# Side-chain changes in a minibinder against ribosomal protein uL29

A phenylalanine stands out from a helix rich in lysine and arginine at this site on the large ribosomal subunit protein uL29 of Gluconobacter oxydans. The binder is a three-helix design of 75 residues. All structures and outcomes here are model predictions, untested by experiment.

Target sequence: MADTYKPADLRAKSEDELNALLLDLKREQINHRFSAATGQSENTSRVKVVRRAVARIKTLAHQSKNRAGAKTSAAKS

Starting binder: SREEAEAAAIGRVLQEEAEENDNPNVLELILSLIRPQMERVFRKSPRVLRKLMRLERRTQRKLARVRRERARANQ

Predicted structure:
Amino acid sequence: MADTYKPADLRAKSEDELNALLLDLKREQINHRFSAATGQSENTSRVKVVRRAVARIKTLAHQSKNRAGAKTSAAKS
Amino acid sequence: SREEAEAAAIGRVLQEEAEENDNPNVLELILSLIRPQMERVFRKSPRVLRKLMRLERRTQRKLARVRRERARANQ
């Protein structure tokens, strides 16, 4: 389960594939945070891997949408 | 109770996730996770239930706003 979230691999995915992966990773990330918040053990190495992957996907999705709709990039959130 | 404490803690996580995410699919996921927690505390903790209901309403409003902004950007 090593580096399945490299930037090059993510850039090769379609928007639909990135959205599906993002949802899987967010569900896992949220479950890790539930465990931490309820005093249970958590896999800190996996937590960091998932967090980094989510951030990369968010950045790629933002860049991809901006490129497709560059004329309307007034939104900054 | 343990159920109340867990639901409150989970609610705080979901609130943070809803604040940090603008992706409408992620916001829908968050909404789907709130409802089971409301069921856990229904009739057991009015305070936690109220907090979860407020979180649900706030998240729904954000989802609607993000969808409007996304529709405009895609024109």
């Amino acid at each position: 389960m090593a580096d399945t979230y490299k930037p090059a691999d993510l850039r090769a995915k379609s928007e639909d594939e990135l959205n599906a992966l993002l949802l899987d990773l967010k569900r896992e990330q949220i479950n890790h945070r539930f465990s931490a918040a309820t005093g249970q053990s958590e896999n800190t190495s996996r937590v960091k891997v998932v967090r980094r992957a989510v951030a990369r996907i968010k950045t790629l999705a933002h860049q991809s949408k901006n490129r497709a709709g560059a004329k309307t990039s007034a939104a900054k959130s | 109770s343990r159920e109340e404490a867990e639901a409150a803690a989970i609610g705080r996580v979901l609130q943070e996730e809803a604040e940090e995410n603008d992706n409408p699919n992620v916001l829908e996921l968050i909404l789907s996770l709130i409802r089971p927690q409301m069921e856990r505390v229904f009739r057991k903790s009015p305070r936690v239930l109220r907090k979860l209901m407020r979180l649900e309403r706030r998240t729904q409003r954000k989802l609607a706003r993000v969808r409007r902004e996304r529709a405009r950007a895609n024109q």

The binder's first helix lies against target Arg33, Phe34, Ala37 and Thr38, and its second runs along target Leu23, Lys26, Arg27 and Ile30 to Phe34. Each trial changes the best design so far, and only improvements are carried forward.

## Trial 1: E16T and L29Y

Binder Glu16 forms a salt bridge with target Arg33, and binder Leu29 rests on target Leu23, Lys26 and Arg27. There is reason to expect that E16T with L29Y makes binding neither stronger nor weaker. The threonine makes no steady contact, while the tyrosine trades target Lys26 for Ile30. Either the bridge matters little or the ring compensates.

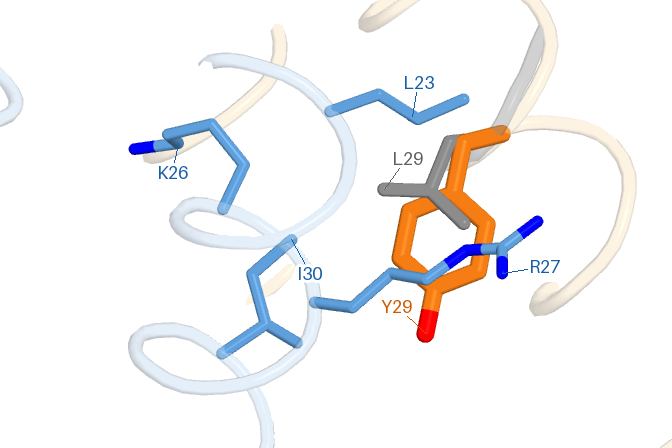
L29Y beside target Leu23, Lys26, Arg27 and Ile30, with the old side chain gray, the new one orange and target residues blue. The close-ups each come from a single predicted structure, whose polar contacts are dashed; the text goes by what most predictions agree on, which may be fewer bonds.

## Trial 2: E17D and L29A

Both changes shorten binder side chains: Glu17, which bridges target Lys26 and Arg33 while lying against Ile30, and Leu29, which covers target Leu23, Lys26 and Arg27. The variant is predicted to bind far worse than the best design so far. No reliable complex emerges, plausibly because aspartate has less reach and alanine buries less surface.

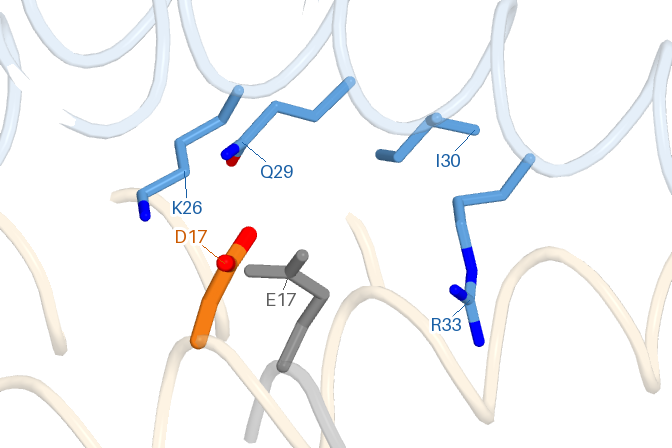
E17D with target Lys26, Gln29, Ile30 and Arg33.

## Trial 3: E6L, E17Y, E20I and N23F

Hydrophobic groups replace binder Glu6, on target Thr38; binder Glu17 and Glu20, both paired with target Arg33; and binder Asn23, on target Leu22. Following these changes, the modelled complex shows impaired binding. The leucine reaches target Phe34 and the tyrosine retains target Ile30, but the isoleucine and phenylalanine find no steady partner. Lost salt bridges probably outweigh the added packing.

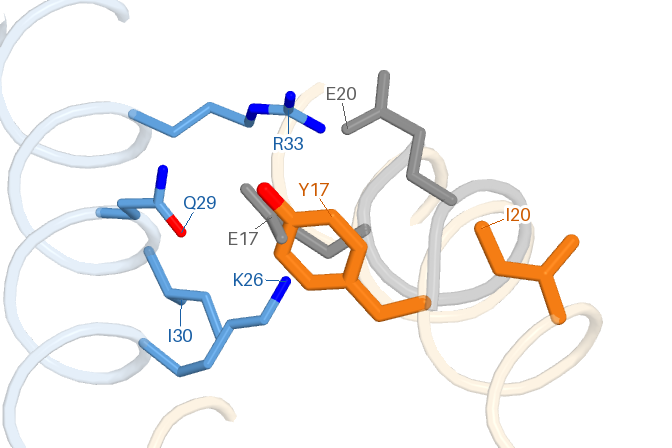
E17Y and E20I near target Lys26, Ile30 and Arg33.

## Trial 4: A9L, I10W, E20G and I30W

Binder Ala9, Ile10 and Glu20 meet target Ala37, Phe34 and Arg33, respectively, and binder Ile30 grazes the target's own Ile30. With these changes in place, predicted binding is much weaker than for the best design so far. The binder has no dependable placement, so crowding by the larger side chains and helix loosening by glycine remain conjectures.

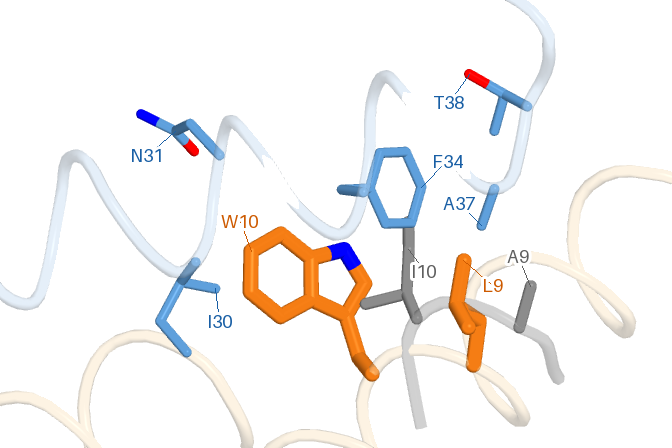
I10W and A9L near target Phe34, Ala37 and Thr38.

## Trial 5: E6W, I10A, E17R and L29Y

Binder Glu6 and Ile10 lie on target Thr38 and Phe34, while binder Glu17 and Leu29 both engage target Lys26 and its neighbours. Swapped into the best design so far, these changes severely impair computed binding. The geometry is uncertain. Since L29Y was tolerated alongside E16T, suspicion falls on the others, especially the charge reversal.

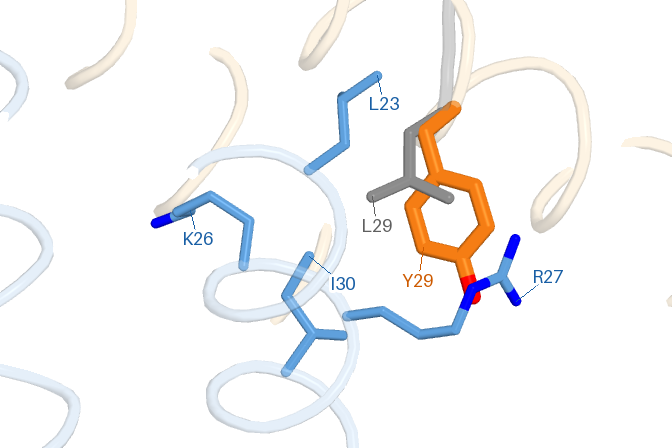
L29Y, laid onto the earlier design's pose, with target Leu23, Lys26, Arg27 and Ile30.

## Trial 6: E6K, A9Y, E20D and D22Y

Binder Glu6, Ala9 and Glu20 contact target Thr38, Ala37 and Arg33, respectively; Asp22 in the binder's loop has no steady partner. There is reason to expect that these changes weaken binding. Binder Tyr9 still meets target Ala37 and binder Tyr22 stays free, but the lysine only brushes target Thr38, and the aspartate leaves target Arg33 to graze Lys58. These thinner contacts may explain the decline.

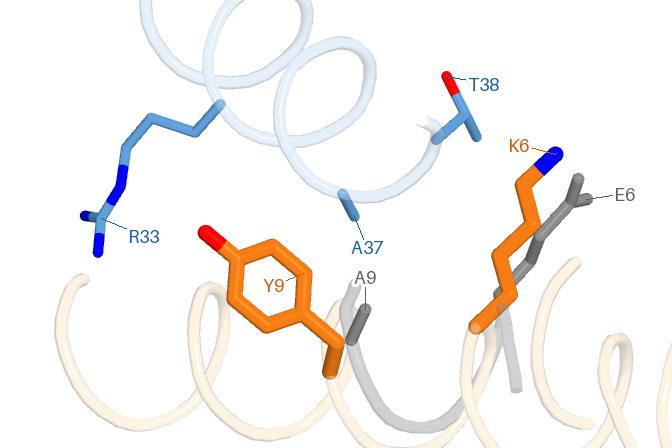
A9Y and E6K with target Arg33, Ala37 and Thr38.

## Trial 7: E6L and E17R

Binder Glu6 sits against target Thr38, and binder Glu17 between target Lys26 and Arg33. In the model, this variant looks like a much worse binder than the best design so far. No trustworthy arrangement is found. The likeliest cause is repulsion, with arginine placed between two positive side chains.

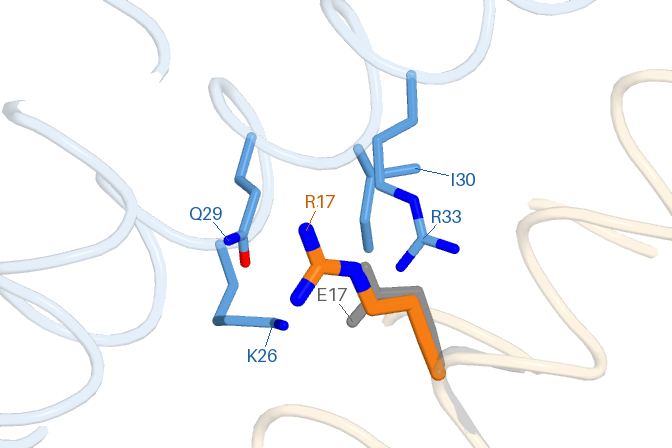
E17R, overlaid on the earlier design's pose, with target Lys26, Ile30 and Arg33.

## Trial 8: N25L and L33M

On the second helix, binder Asn25 touches target Leu23, and binder Leu33 touches target Ile30 and Phe34. Following N25L and L33M, the complex shows improved predicted binding, and both are kept. The old contacts persist, while the leucine adds target Asn19 and the methionine adds target Arg27. Broader nonpolar coverage probably helps, though neither change is isolated.

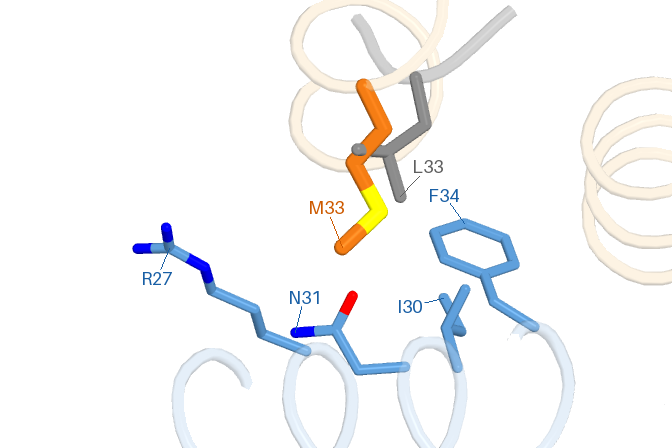
L33M among target Arg27, Ile30, Asn31 and Phe34.

## Trial 9: A9Y and E16Q

Binder Ala9 faces target Ala37, and binder Glu16 pairs with target Arg33. With A9Y and E16Q in place, modelled binding is weaker than for the best design so far. Both new residues hydrogen-bond to target Arg33, the tyrosine through that residue's backbone while leaning on target Ala36. However, binder Glu6, Glu17 and Glu20 each lose a contact, suggesting that accommodating the ring disturbs the helix's fit.

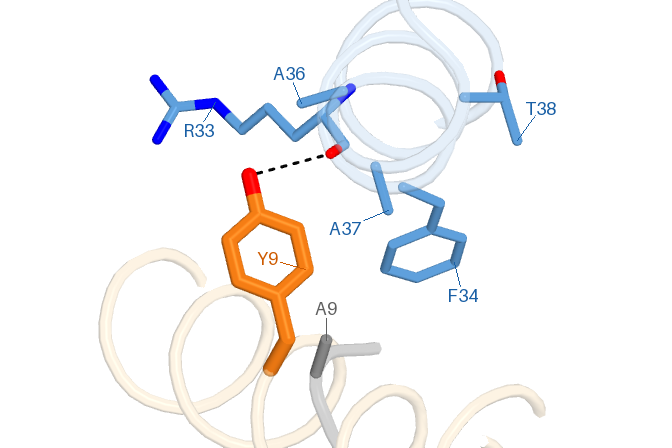
A9Y beside target Arg33, Ala36 and Ala37.

## Trial 10: A5R, E6D, N21E and P46R

Binder Glu6 rests on target Thr38, and Asn21 in the binder's loop skims target Lys26 and Lys58; binder Ala5 and Pro46 make no lasting contact. Swapped in together, the changes boost predicted binding and are carried forward. Binder Glu21 forms a salt bridge with target Lys58, the aspartate keeps target Thr38, and neither arginine engages. The new bridge is a plausible cause, even as binder Glu20 loses its own to target Arg33.

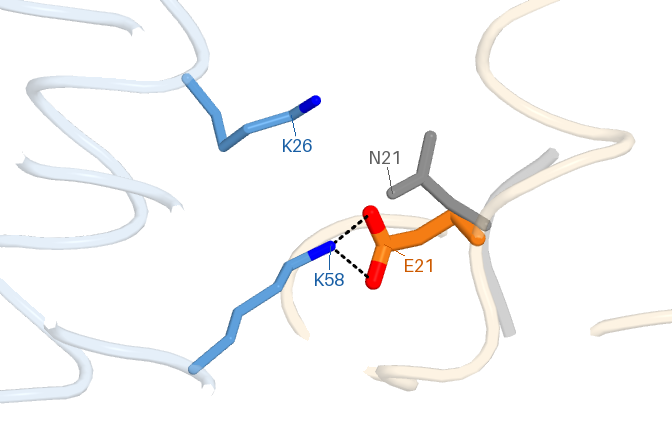
N21E with target Lys26 and Lys58.

## Trial 11: A9M, E16A, L25N and I30V

Binder Ala9 meets target Ala37, binder Glu16 bridges to target Arg33, binder Leu25 covers target Asn19 and Leu23, and the two chains' Ile30 residues scarcely meet. There is reason to expect weaker binding from these changes. The bridge and the contact with target Asn19 disappear, and the methionine and valine only graze their partners. Several small losses may add up.

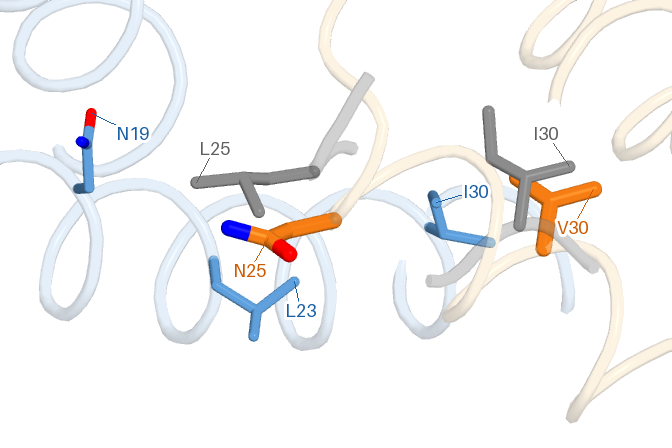
L25N and I30V with target Asn19, Leu23 and Ile30.

## Trial 12: V13T and L14E

Binder Val13 and Leu14 both press against target Phe34, the valine also touching target Arg33. The modelled variant looks like a far worse binder than the best design so far. The binder shifts, and both new side chains contact target Arg33 but not Phe34. The glutamate gains a salt bridge, which apparently cannot replace nonpolar cover for the ring.

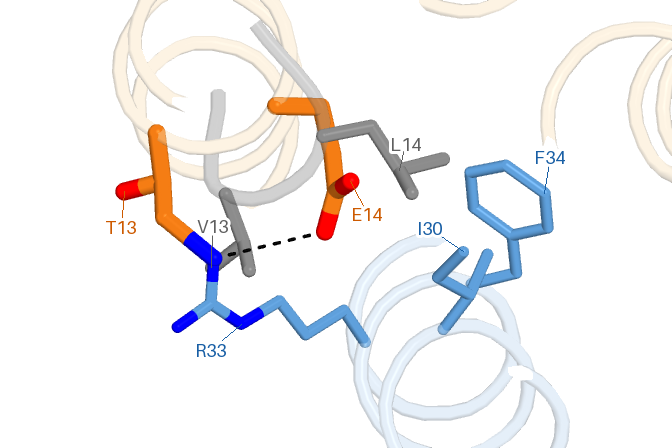
V13T and L14E near target Ile30, Arg33 and Phe34, with the old binder laid onto the new pose.

## Trial 13: D6N and V13M

Binder Asp6 touches target Thr38, and binder Val13 sits against target Arg33 and Phe34. Following D6N and V13M, the computed complex shows greatly impaired binding. Both positions keep their partners and binder Asn23 gains a hydrogen bond to target Asn19, but binder Ala9, Ile10 and Glu17 each lose a contact. The longer methionine may wedge the helices apart, although the lost negative charge could also matter.

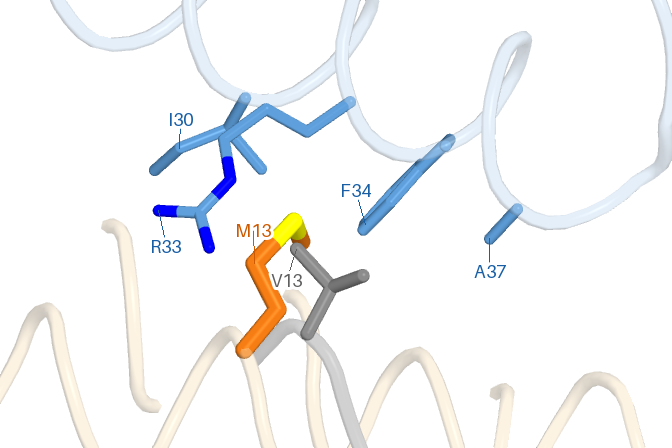
V13M with target Ile30, Arg33, Phe34 and Ala37.

## Trial 14: K51L and M53Q

Binder Lys51 and Met53, on the third helix, have no steady target partners. With K51L and M53Q in place, predicted binding is about the same as for the best design so far. The replacements likewise stay clear of the target, which probably explains the result, and they are not kept.

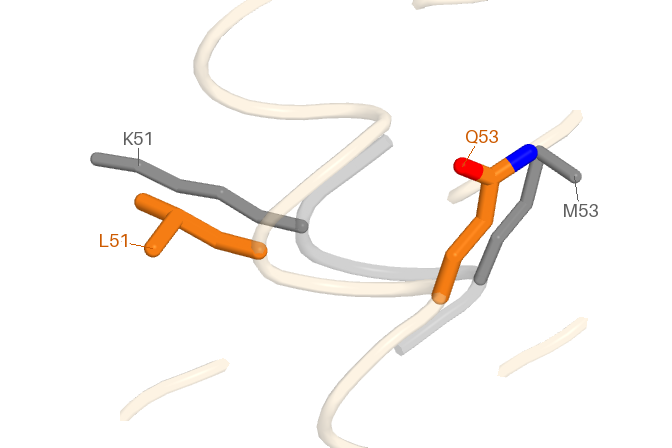
K51L and M53Q, with no target residue close enough to draw.

## Trial 15: P36E and E56H

Neither binder Pro36, in the second helix, nor binder Glu56, in the third, holds a target contact. Swapped into the best design so far, these changes boost modelled binding and are retained. Neither new residue engages the target, but binder Glu21 gains a salt bridge to target Lys26. The effect seems indirect: removing proline may steady the helix, and glutamate may suit the positive surface nearby.

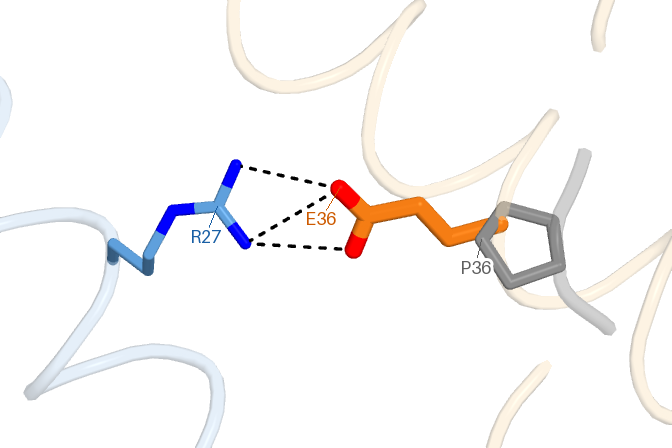
P36E with target Arg27.

## Trial 16: D6E, E21N, M33L and E36P

These changes restore starting residues. Binder Asp6 touches target Thr38, binder Glu21 bridges target Lys26 and Lys58, binder Met33 covers target Ile30 and Phe34, and binder Glu36 is free. There is reason to expect that the reversions make binding much weaker. The asparagine offers only a hydrogen bond to target Lys58, and the leucine misses target Phe34. Both losses, and the returning proline, may contribute.

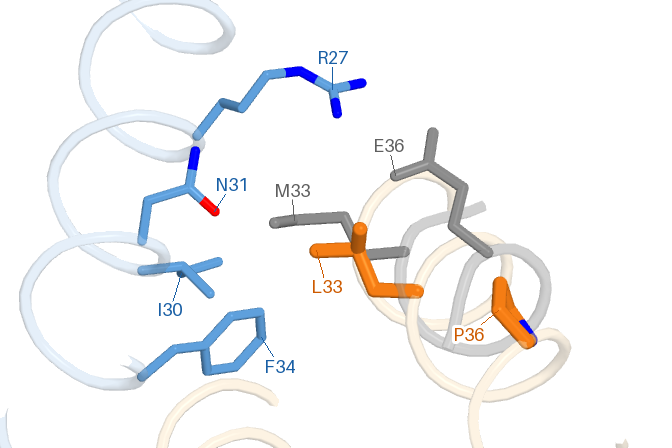
M33L and E36P with target Arg27, Ile30, Asn31 and Phe34.

## Trial 17: I10E, V13I, E17G and E21R

Binder Ile10 and Val13 flank target Phe34, while binder Glu17 and Glu21 together pair with target Lys26, Arg33 and Lys58. The variant is predicted to be a far worse binder than the best design so far. No convincing complex forms, plausibly because a charge now faces the aromatic ring and two bridging acids are gone.

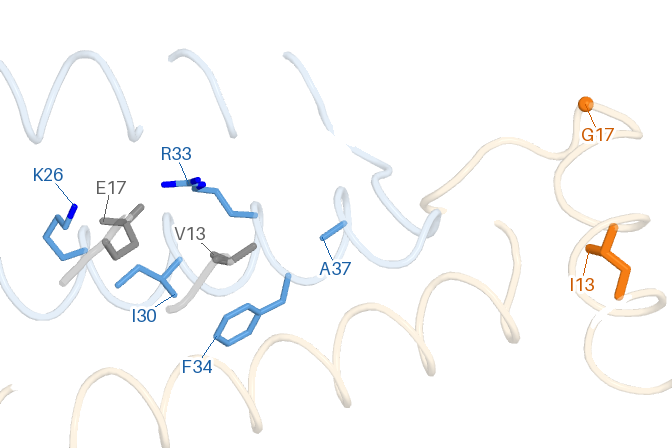
E17G and V13I, laid onto the earlier design's pose, with target Lys26, Ile30, Arg33 and Phe34.

## The resulting design

The best design overall comes from trial 15 and is predicted to bind far better than the start, with a confidently modelled interface. It carries A5R, E6D, N21E, N25L, L33M, P36E, P46R and E56H.

Final binder: SREERDAAAIGRVLQEEAEEEDNPLVLELILSMIREQMERVFRKSRRVLRKLMRLHRRTQRKLARVRRERARANQ

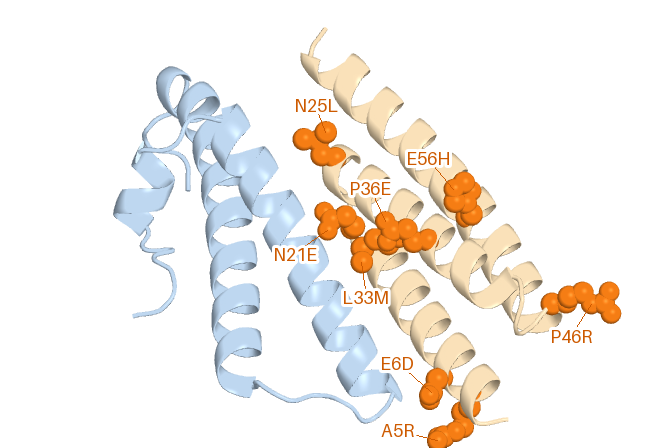
The final complex, with the target pale blue, the binder pale orange and side chains that differ from the start as orange spheres.

## What this target wants from a binder

The predictions favor nonpolar cover for target Phe34, supplied by binder Ile10, Val13, Leu14 and Met33, and extended toward target Leu23 by binder Leu25, Val26 and Leu29. They also favor glutamates at binder positions 17 and 21, facing target Lys26, Arg33 and Lys58. Salt bridges from binder positions 16 and 20 appear more dispensable.

Because changes always came in groups, advice on single positions is inferred. The models favor keeping binder positions 9 and 13 compact and position 36 free of proline. They disfavor polar side chains at the binder positions around target Phe34, shortening or reversing the charge of binder Glu17, and added bulk that gains a local contact while displacing its neighbours.